Our starting design was a nanobody that the modelling could not seat with any confidence on its target, a 6-pyruvoyl tetrahydropterin synthase family protein from Clavibacter michiganensis. Every structure and outcome here was computed, and none was measured in an experiment.

The target: MLNEQKYAISLVLTLTFHAAHVLEWHPGKCSRLHGHTYKIDVTVEGPLNANGVIADFDVLSPWLYQLLIEPLDHTLLNDLIPNPTAEHIGLHIMSEVEKHELPVTCIRLWETPETSVLVTRN

The starting nanobody: QVQLVESGGGLVQPGGSLRLSCVASGFIVPFYAINWFRQAPGKEREFVAGVEAYDGSAYYADSVKGRFTVSRDDAKNTVYLQMNSLKPEDTGVYYCKRDKTRYIPDLWGQGTQVTVSS

Structure prediction before any mutation:
């Protein structure tokens, strides 16, 4: 029956940006100016449309980039985000999601290929 | 403030035309499906036409196909309903609606009156 959902479905889009930051309190080299290629997974919720998709990726990705990523790309994050740890960067992005009332439920931010911060909407 | 505001209603003769506007504040229209509904006195709201999120594909109730056109202007954060060949049956209050998601509730505009006099 169409009224009984057996599964939840979401679209996950991966975007990247390059930015620098300084963690002045850090006892190691992170207290020096340094940069990362950040990878961010953006989870978008919505019903399937008549064509069986939540959204066309080619339509959705540029809008998410312009709203969430472009303001951070090629910047010094300290100018935008106090104490820009991966956790604070992730929280900042989720706050922009909420400010723009976007249908985004989850943000995963990768500072390195091995480590990430997950921010979920409650 | 998150809101939808309709305008462009009025009194028109049968066979005439009107263009309704639905202006959004506090959110970005292309991320949502935006639907037009209408309500005649004593009746429930009925679907008229809508535009899909993202690609902006239009869809219509059978009663208005070929006479009404919905469109979206992303730069103005506005959805339009062009109504041609109006009939007395089209009379009612026209509302625009942003459909809910799991975390974001339905949003309705205040409505704009369309009257097609016989």
């Amino acid at each position: 029956m169409l009224n009984e959902q057996k599964y939840a479905i979401s679209l996950v889009l991966t975007l990247t940006f390059h930015a620098a930051h300084v963690l002045e309190w850090h006892p190691g080299k992170c207290s020096r100016l340094h940069g990362h290629t950040y990878k961010i997974d953006v989870t978008v919720e919505g019903p399937l449309n008549a064509n069986g998709v939540i959204a066309d990726f080619d339509v959705l990705s540029p809008w998410l980039y312009q709203l969430l990523i472009e303001p951070l790309d090629h910047t010094l994050l300290n100018d935008l985000i106090p104490n820009p740890t991966a956790e604070h960067i992730g929280l900042h992005i989720m706050s922009e999601v909420e400010k723009h009332e976007l249908p985004v439920t989850c943000i995963r931010l990768w500072e390195t290929p091995e480590t990430s911060v997950l921010v979920t909407r409650n | 403030q998150v809101q939808l505001v309709e305008s462009g209603g009025g009194l028109v003769q049968p066979g005439g035309s009107l263009r309704l506007s639905c202006v959004a504040s506090g959110f970005i229209v292309p991320f949502y499906a935006i639907n037009w509904f209408r309500q005649a006195p004593g009746k429930e709201r009925e679907f008229v036409a809508g535009v899909e999120a993202y690609d902006g594909s239009a869809y219509y109730a059978d009663s208005v196909k070929g006479r009404f056109t919905v469109s979206r202007d992303d730069a103005k954060n506005t959805v339009y309903l062009q109504m041609n060949s109006l009939k007395p049956e089209d009379t009612g209050v026209y509302y625009c609606k942003r459909d809910k998601t799991r975390y974001i509730p339905d949003l309705w505009g205040q409505g704009t009156q369309v009257t097609v006099s016989s």

Residues are numbered sequentially along each chain, not by an antibody scheme. Each variant was built on the best design so far, the template, and compared with it.

## A swap in each loop

P30S + Y54V + R98N was inferior by the score. With no reliable pose before or after, contacts could not explain why, and we kept the start.

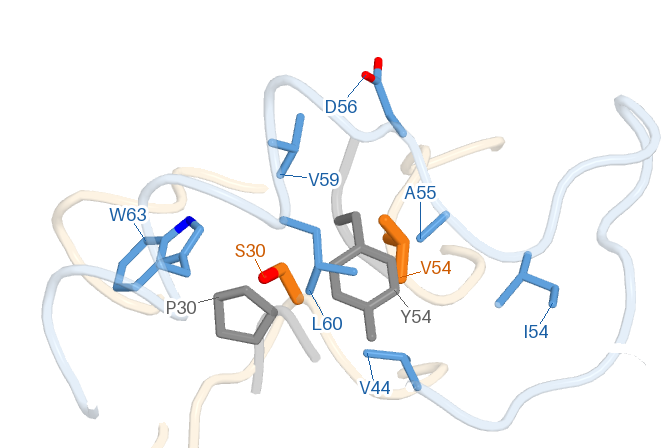
Y54V and P30S with target residues including Ala55, Val59 and Trp63; in close-ups the old side chain is gray, the new orange and the target blue. The close-ups each come from a single predicted structure, whose polar contacts are dashed; a bond that most other predictions lack is treated as absent in the text.

## Tryptophan at 98

R98W, in CDR3, was expected to help and became the template. The nanobody now had a pose, but its Trp98 made no lasting contact with the target, so the benefit may have been indirect.

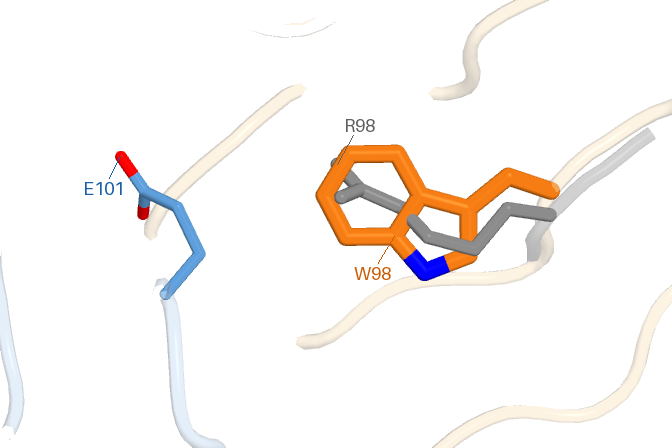
R98W with target Glu101.

## The hydroxyl at 54

Y54F was predicted to bind more weakly. In CDR2, Tyr54 had rested on the target's Ala55, Val59, Leu60 and Trp63. Removing just its hydroxyl left the pose uncertain, suggesting that the ring alone was not enough.

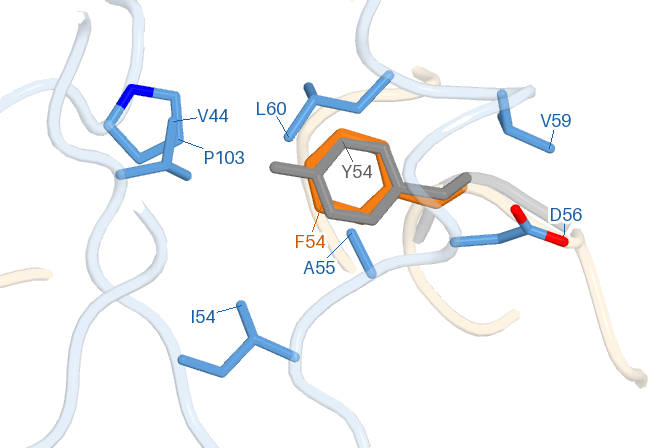
Y54F with target Ala55, Val59 and Leu60.

## Positions 31, 54 and 103

F31Y + Y54D + Y103L was predicted to be severely damaging, and left no dependable pose. In CDR1, Phe31 had nestled among the target's Leu60, Trp63, Leu64, Leu67, Leu102 and Pro103, while Tyr103 in CDR3 lay on target Thr105, Arg121 and Asn122. Polar groups on greasy surfaces could be costly, but no swap could be blamed individually.

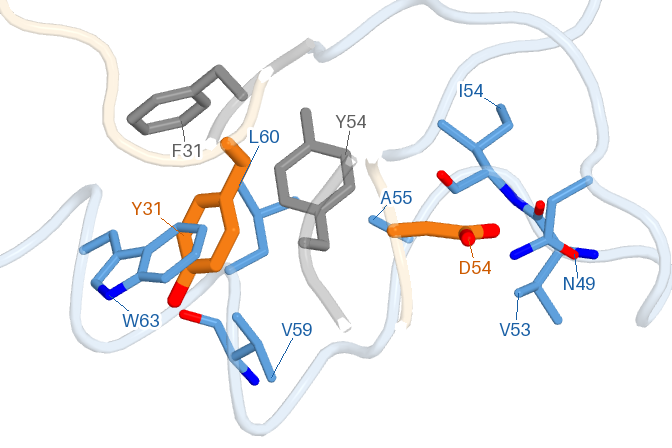
F31Y and Y54D, laid onto the template's pose, with target Val59, Leu60 and Trp63.

## Three tyrosines

Y32H + Y54L + Y103L was expected to hurt, and again the pose became unreliable. The binder's Tyr32 had hydrogen-bonded to the backbone of target Glu101 and touched target Pro103. Changing three contacting rings together obscured which mattered.

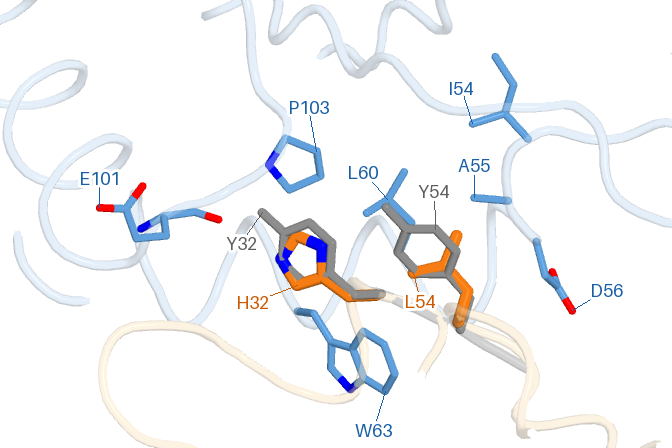
Y54L and Y32H, laid onto the template's pose, with target Leu60, Glu101 and Pro103.

## Isoleucine at 30

P30I was predicted to bind more tightly and was carried forward. In CDR1, proline had touched only target Trp63; isoleucine reached Val59 too, and the binder's Ile28 also settled against Trp63. Broader hydrophobic cover of this helix was a plausible reason.

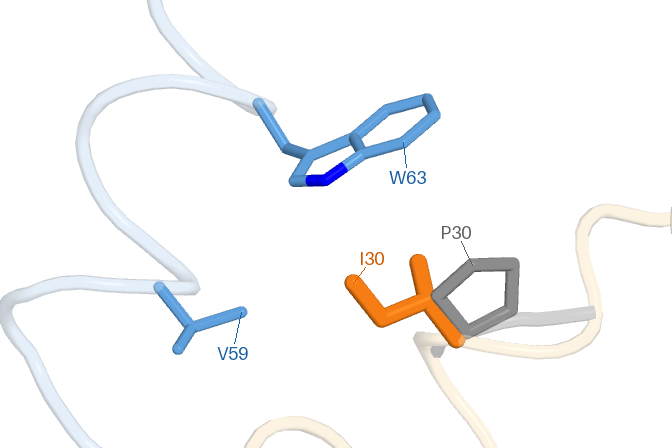
P30I with target Val59 and Trp63.

## Proline at 28

I28P was far inferior by the score. The binder's Ile28 had leaned on target Trp63 and Leu67, whereas proline only grazed His100. Its short, rigid ring probably covered the helix poorly.

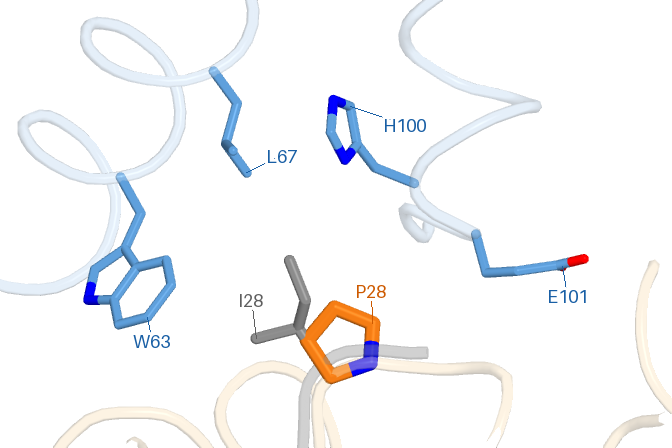
I28P with target Trp63, Leu67 and His100.

## Positions 34 and 98

I34T + W98R was predicted to be advantageous, giving a new template. Position 34 in CDR1 made no steady contact either way. The restored Arg98 formed a salt bridge with target Glu101, and the binder's Thr101 gained a hydrogen bond to target Glu45, though its Arg102 lost a bridge there. Since the start also had Arg98, that residue's value evidently depended on its surroundings.

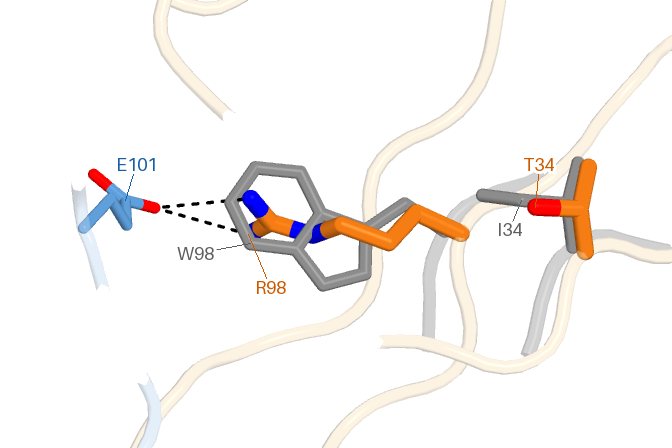
W98R and I34T with target Glu101.

## An isomer at 104

With I104L, predicted binding weakened. This CDR3 side chain shifted from target Pro103 to Glu101, and the binder's Thr101 let go of target Glu45. The branching may have mattered for positioning the loop.

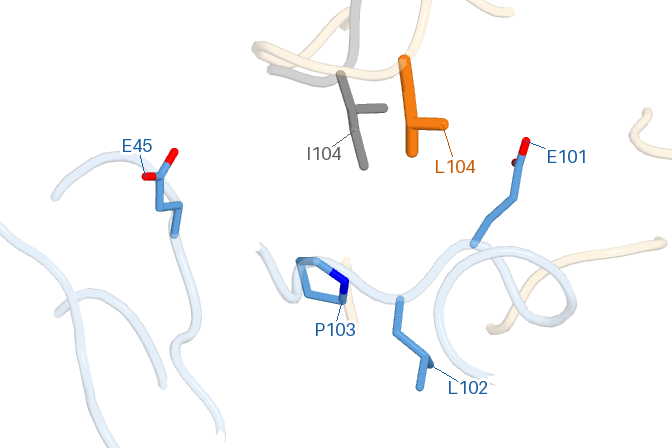
I104L with target Glu45, Glu101 and Pro103.

## Position 28 in a new setting

I28P, repeated on the newer template, was expected to hurt. Proline touched target Trp63 and Leu102 but gave up Leu67 and His100, and the binder's Phe31 also lost Leu67. New hydrogen bonds from CDR2 apparently could not compensate.

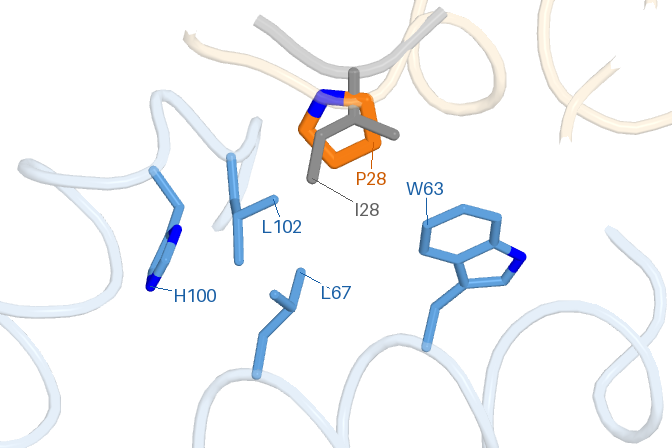
I28P with target Trp63, Leu67, His100 and Leu102.

## Proline with two CDR2 swaps

I28P + Y54F + D55S was inferior by the score. Serine removed a like-charge encounter between the binder's Asp55 and the target's Asp56, but scarcely reached target Asn49. Meanwhile Pro28 and Phe54 lost target Leu67 and Val59, respectively, which may have masked any electrostatic relief.

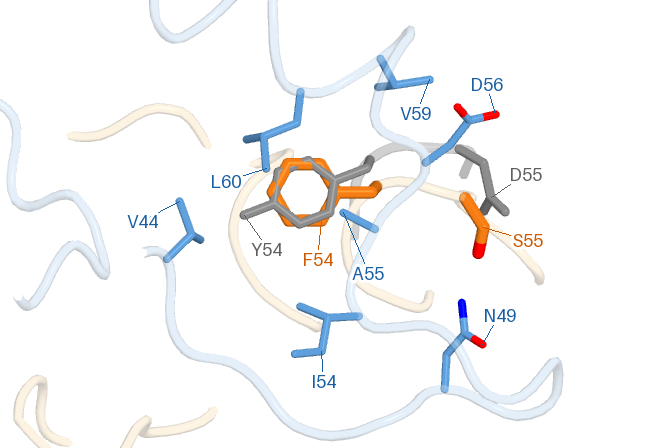
Y54F and D55S with target Asn49, Asp56 and Val59.

## Tyrosine at 55

D55Y was predicted to be strongly damaging. It too removed the repulsion with target Asp56, and the ring met target Asn51. But the binder's Ile28 lost target Leu67 and its Ile30 lost Trp63, so the bulk may have pushed CDR1 out of place.

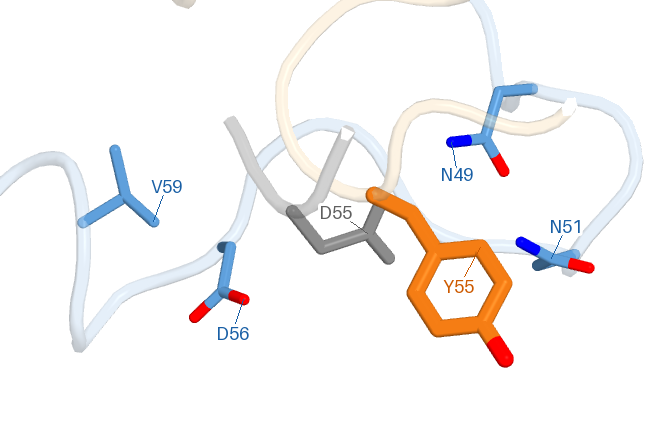
D55Y with target Asn49, Asn51 and Asp56.

## Valine at 31

F31V was predicted to bind far more weakly. Of the hydrophobic pocket that phenylalanine had filled, valine reached only target Pro103. This single swap was our clearest evidence that the binder's Phe31 was an anchor, and that a small greasy residue could not replace it.

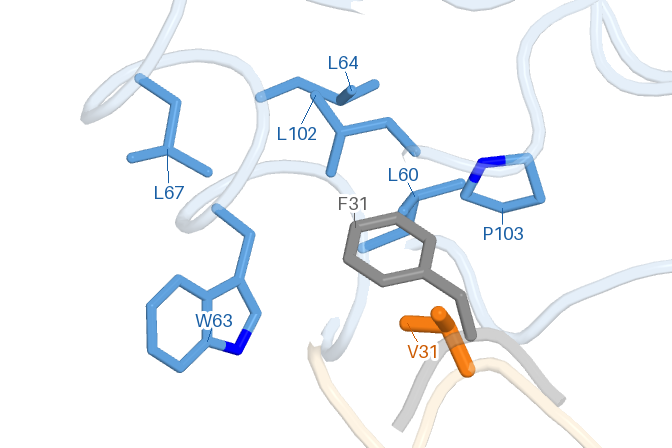
F31V with target Leu60, Trp63, Leu64, Leu67, Leu102 and Pro103.

## Positions 28 and 54

I28P + Y54F was expected to hurt. Pro28 again missed target Leu67 and His100, while Phe54 kept Ala55 and Leu60 but lost Val59. Each swap had already fared poorly alone, and thinner packing probably contributed here.

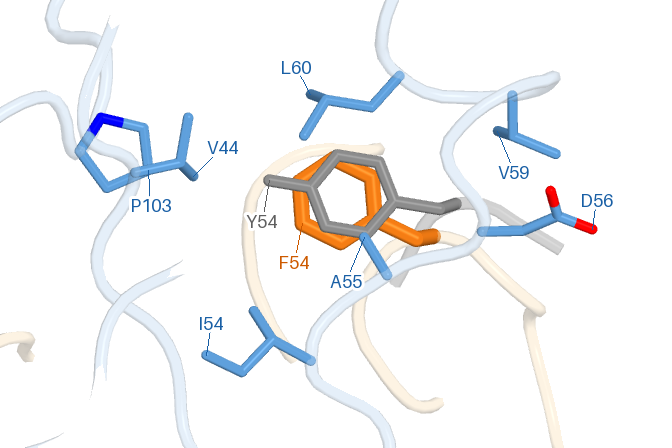
Y54F with target Ala55, Val59 and Leu60.

## Tryptophan at 30

I30W came out inferior by the score. Tryptophan added target Leu60 to Val59 and Trp63, yet the binder's Ile28 and Phe31 both lost target Leu67. The double ring may have gained its contact at its neighbours' expense.

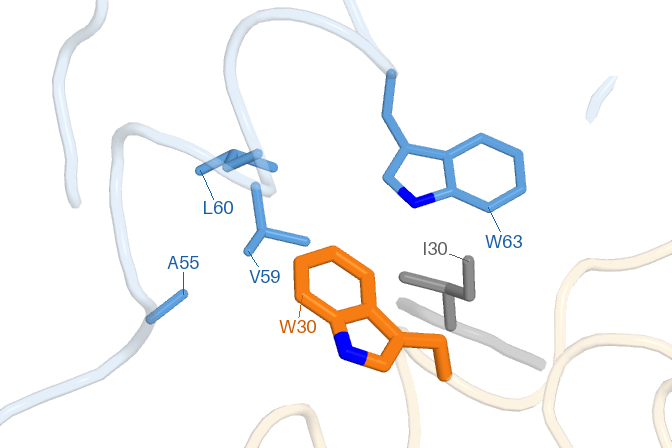
I30W with target Val59, Leu60 and Trp63.

## Positions 28 and 98

I28M + R98Y was expected to hurt badly, and no trustworthy pose remained. The swaps replaced both the isoleucine on the target's Trp63, Leu67 and His100 and the arginine paired with its Glu101, so their effects could not be separated.

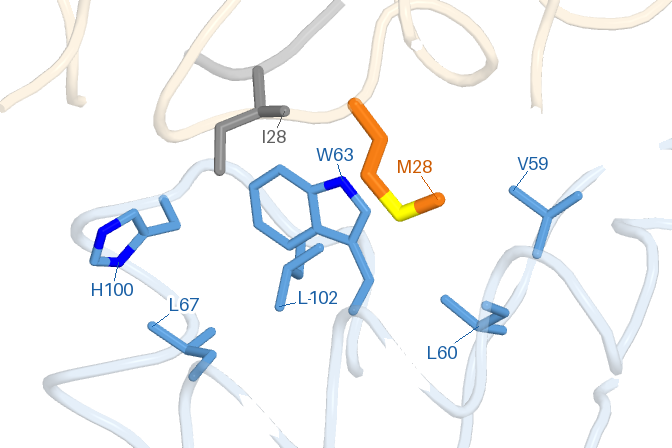
I28M with target Trp63, Leu67 and His100.

## Lysine at 98

R98K was predicted to be tolerated, with essentially no change, and the template stayed. Lysine kept the positive charge but held no steady contact with the target, so the salt bridge to its Glu101 seemed dispensable.

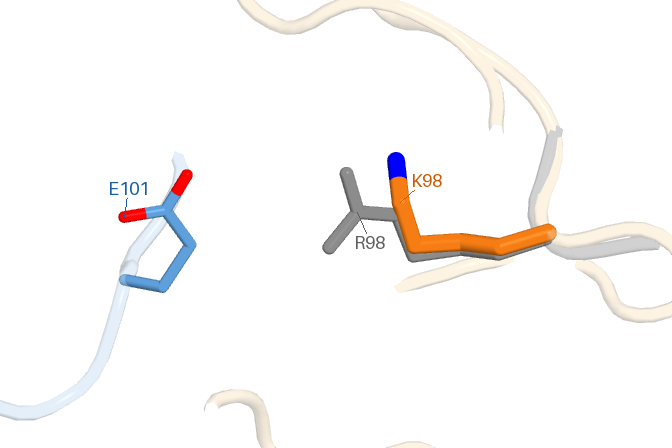
R98K with target Glu101.

## Positions 54 and 101

For Y54M + T101H, predicted binding was much weaker and the pose was uncertain. The binder's Tyr54 had covered target Ala55, Val59 and Leu60; its Thr101 had hydrogen-bonded to target Glu45 and touched Gly46. A flexible chain replacing a ring, or a bulky ring replacing threonine, might have been responsible.

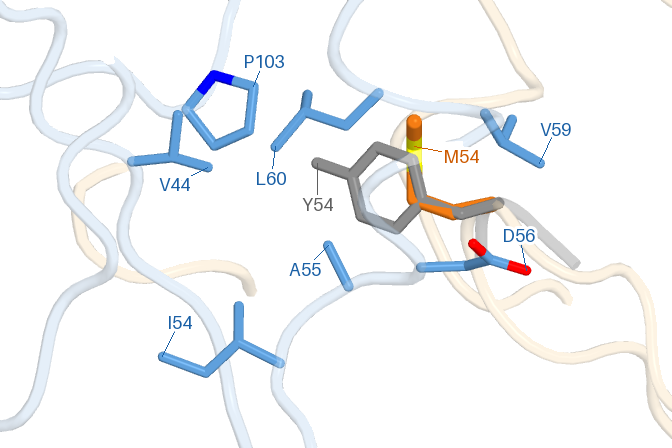
Y54M, laid onto the template's pose, with target Ala55, Val59 and Leu60.

## Three swaps in CDR1

I28Y + I30Y + Y32L was superior by the score and became the template. Tyr28 kept target Trp63, Leu67 and His100, while Tyr30 added Leu60 to Val59 and Trp63. Leu32 held target Pro103 but gave up the hydrogen bond to Glu101. The binder's Tyr54 left target Val59 and Leu60 for Ile54 and a hydrogen bond to the Glu45 backbone. Broader aromatic cover may have helped, though no swap was tested alone.

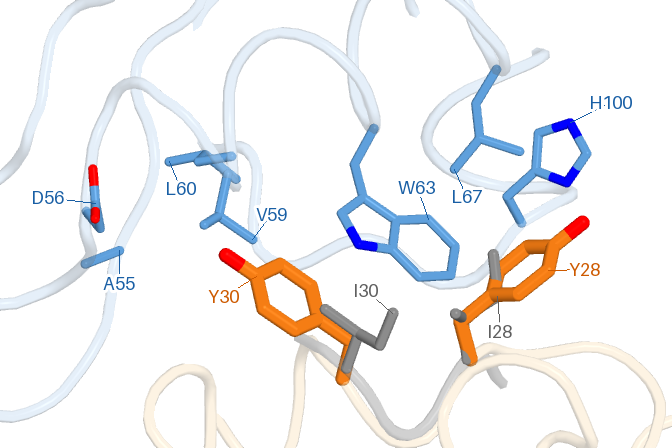
I28Y and I30Y with target Val59, Leu60, Trp63, Leu67 and His100.

## What the target asked for

That variant was the best overall, with a confidently modelled interface, and was predicted to bind far more tightly than the start. Its net changes were I28Y + P30Y + Y32L + I34T.

The final sequence: QVQLVESGGGLVQPGGSLRLSCVASGFYVYFLATNWFRQAPGKEREFVAGVEAYDGSAYYADSVKGRFTVSRDDAKNTVYLQMNSLKPEDTGVYYCKRDKTRYIPDLWGQGTQVTVSS

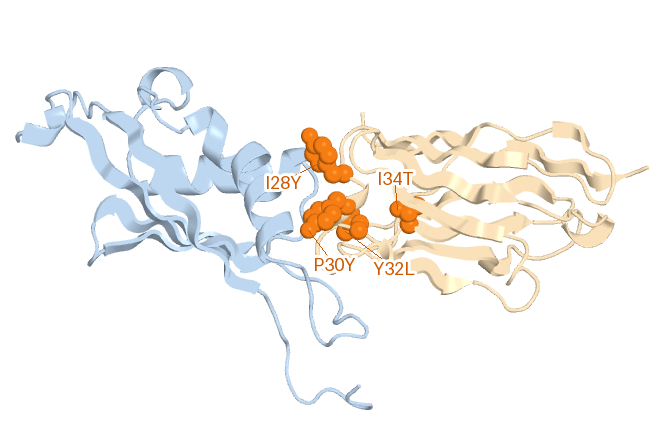
The final complex, target pale blue and binder pale orange, with side chains that differ from the start as orange spheres.

The predictions favored an interface centred on CDR1, with Phe31 filling the pocket between the target's helix around Trp63 and its Leu102 and Pro103. Beside it, binder positions 28 and 30 suited substantial hydrophobic side chains: isoleucine served, and tyrosines did best in combination with Leu32.

In CDR2 they favored Tyr54, hydroxyl included, and Asp55, which ended up hydrogen-bonded to target Asn49. In CDR3, Ile104 lay on target residues 101 to 103, Tyr103 on target Thr105 and Arg121, and Arg102 paired with target Glu45. Position 98 accepted arginine or lysine.

They disfavored shrinking the binder's Phe31, and placing proline at 28, tryptophan at 30, phenylalanine at 54, tyrosine at 55 or leucine at 104. Above all, they favored keeping CDR1 snug against the target's Trp63 and Leu67, since new contacts elsewhere often failed to make up for losses there.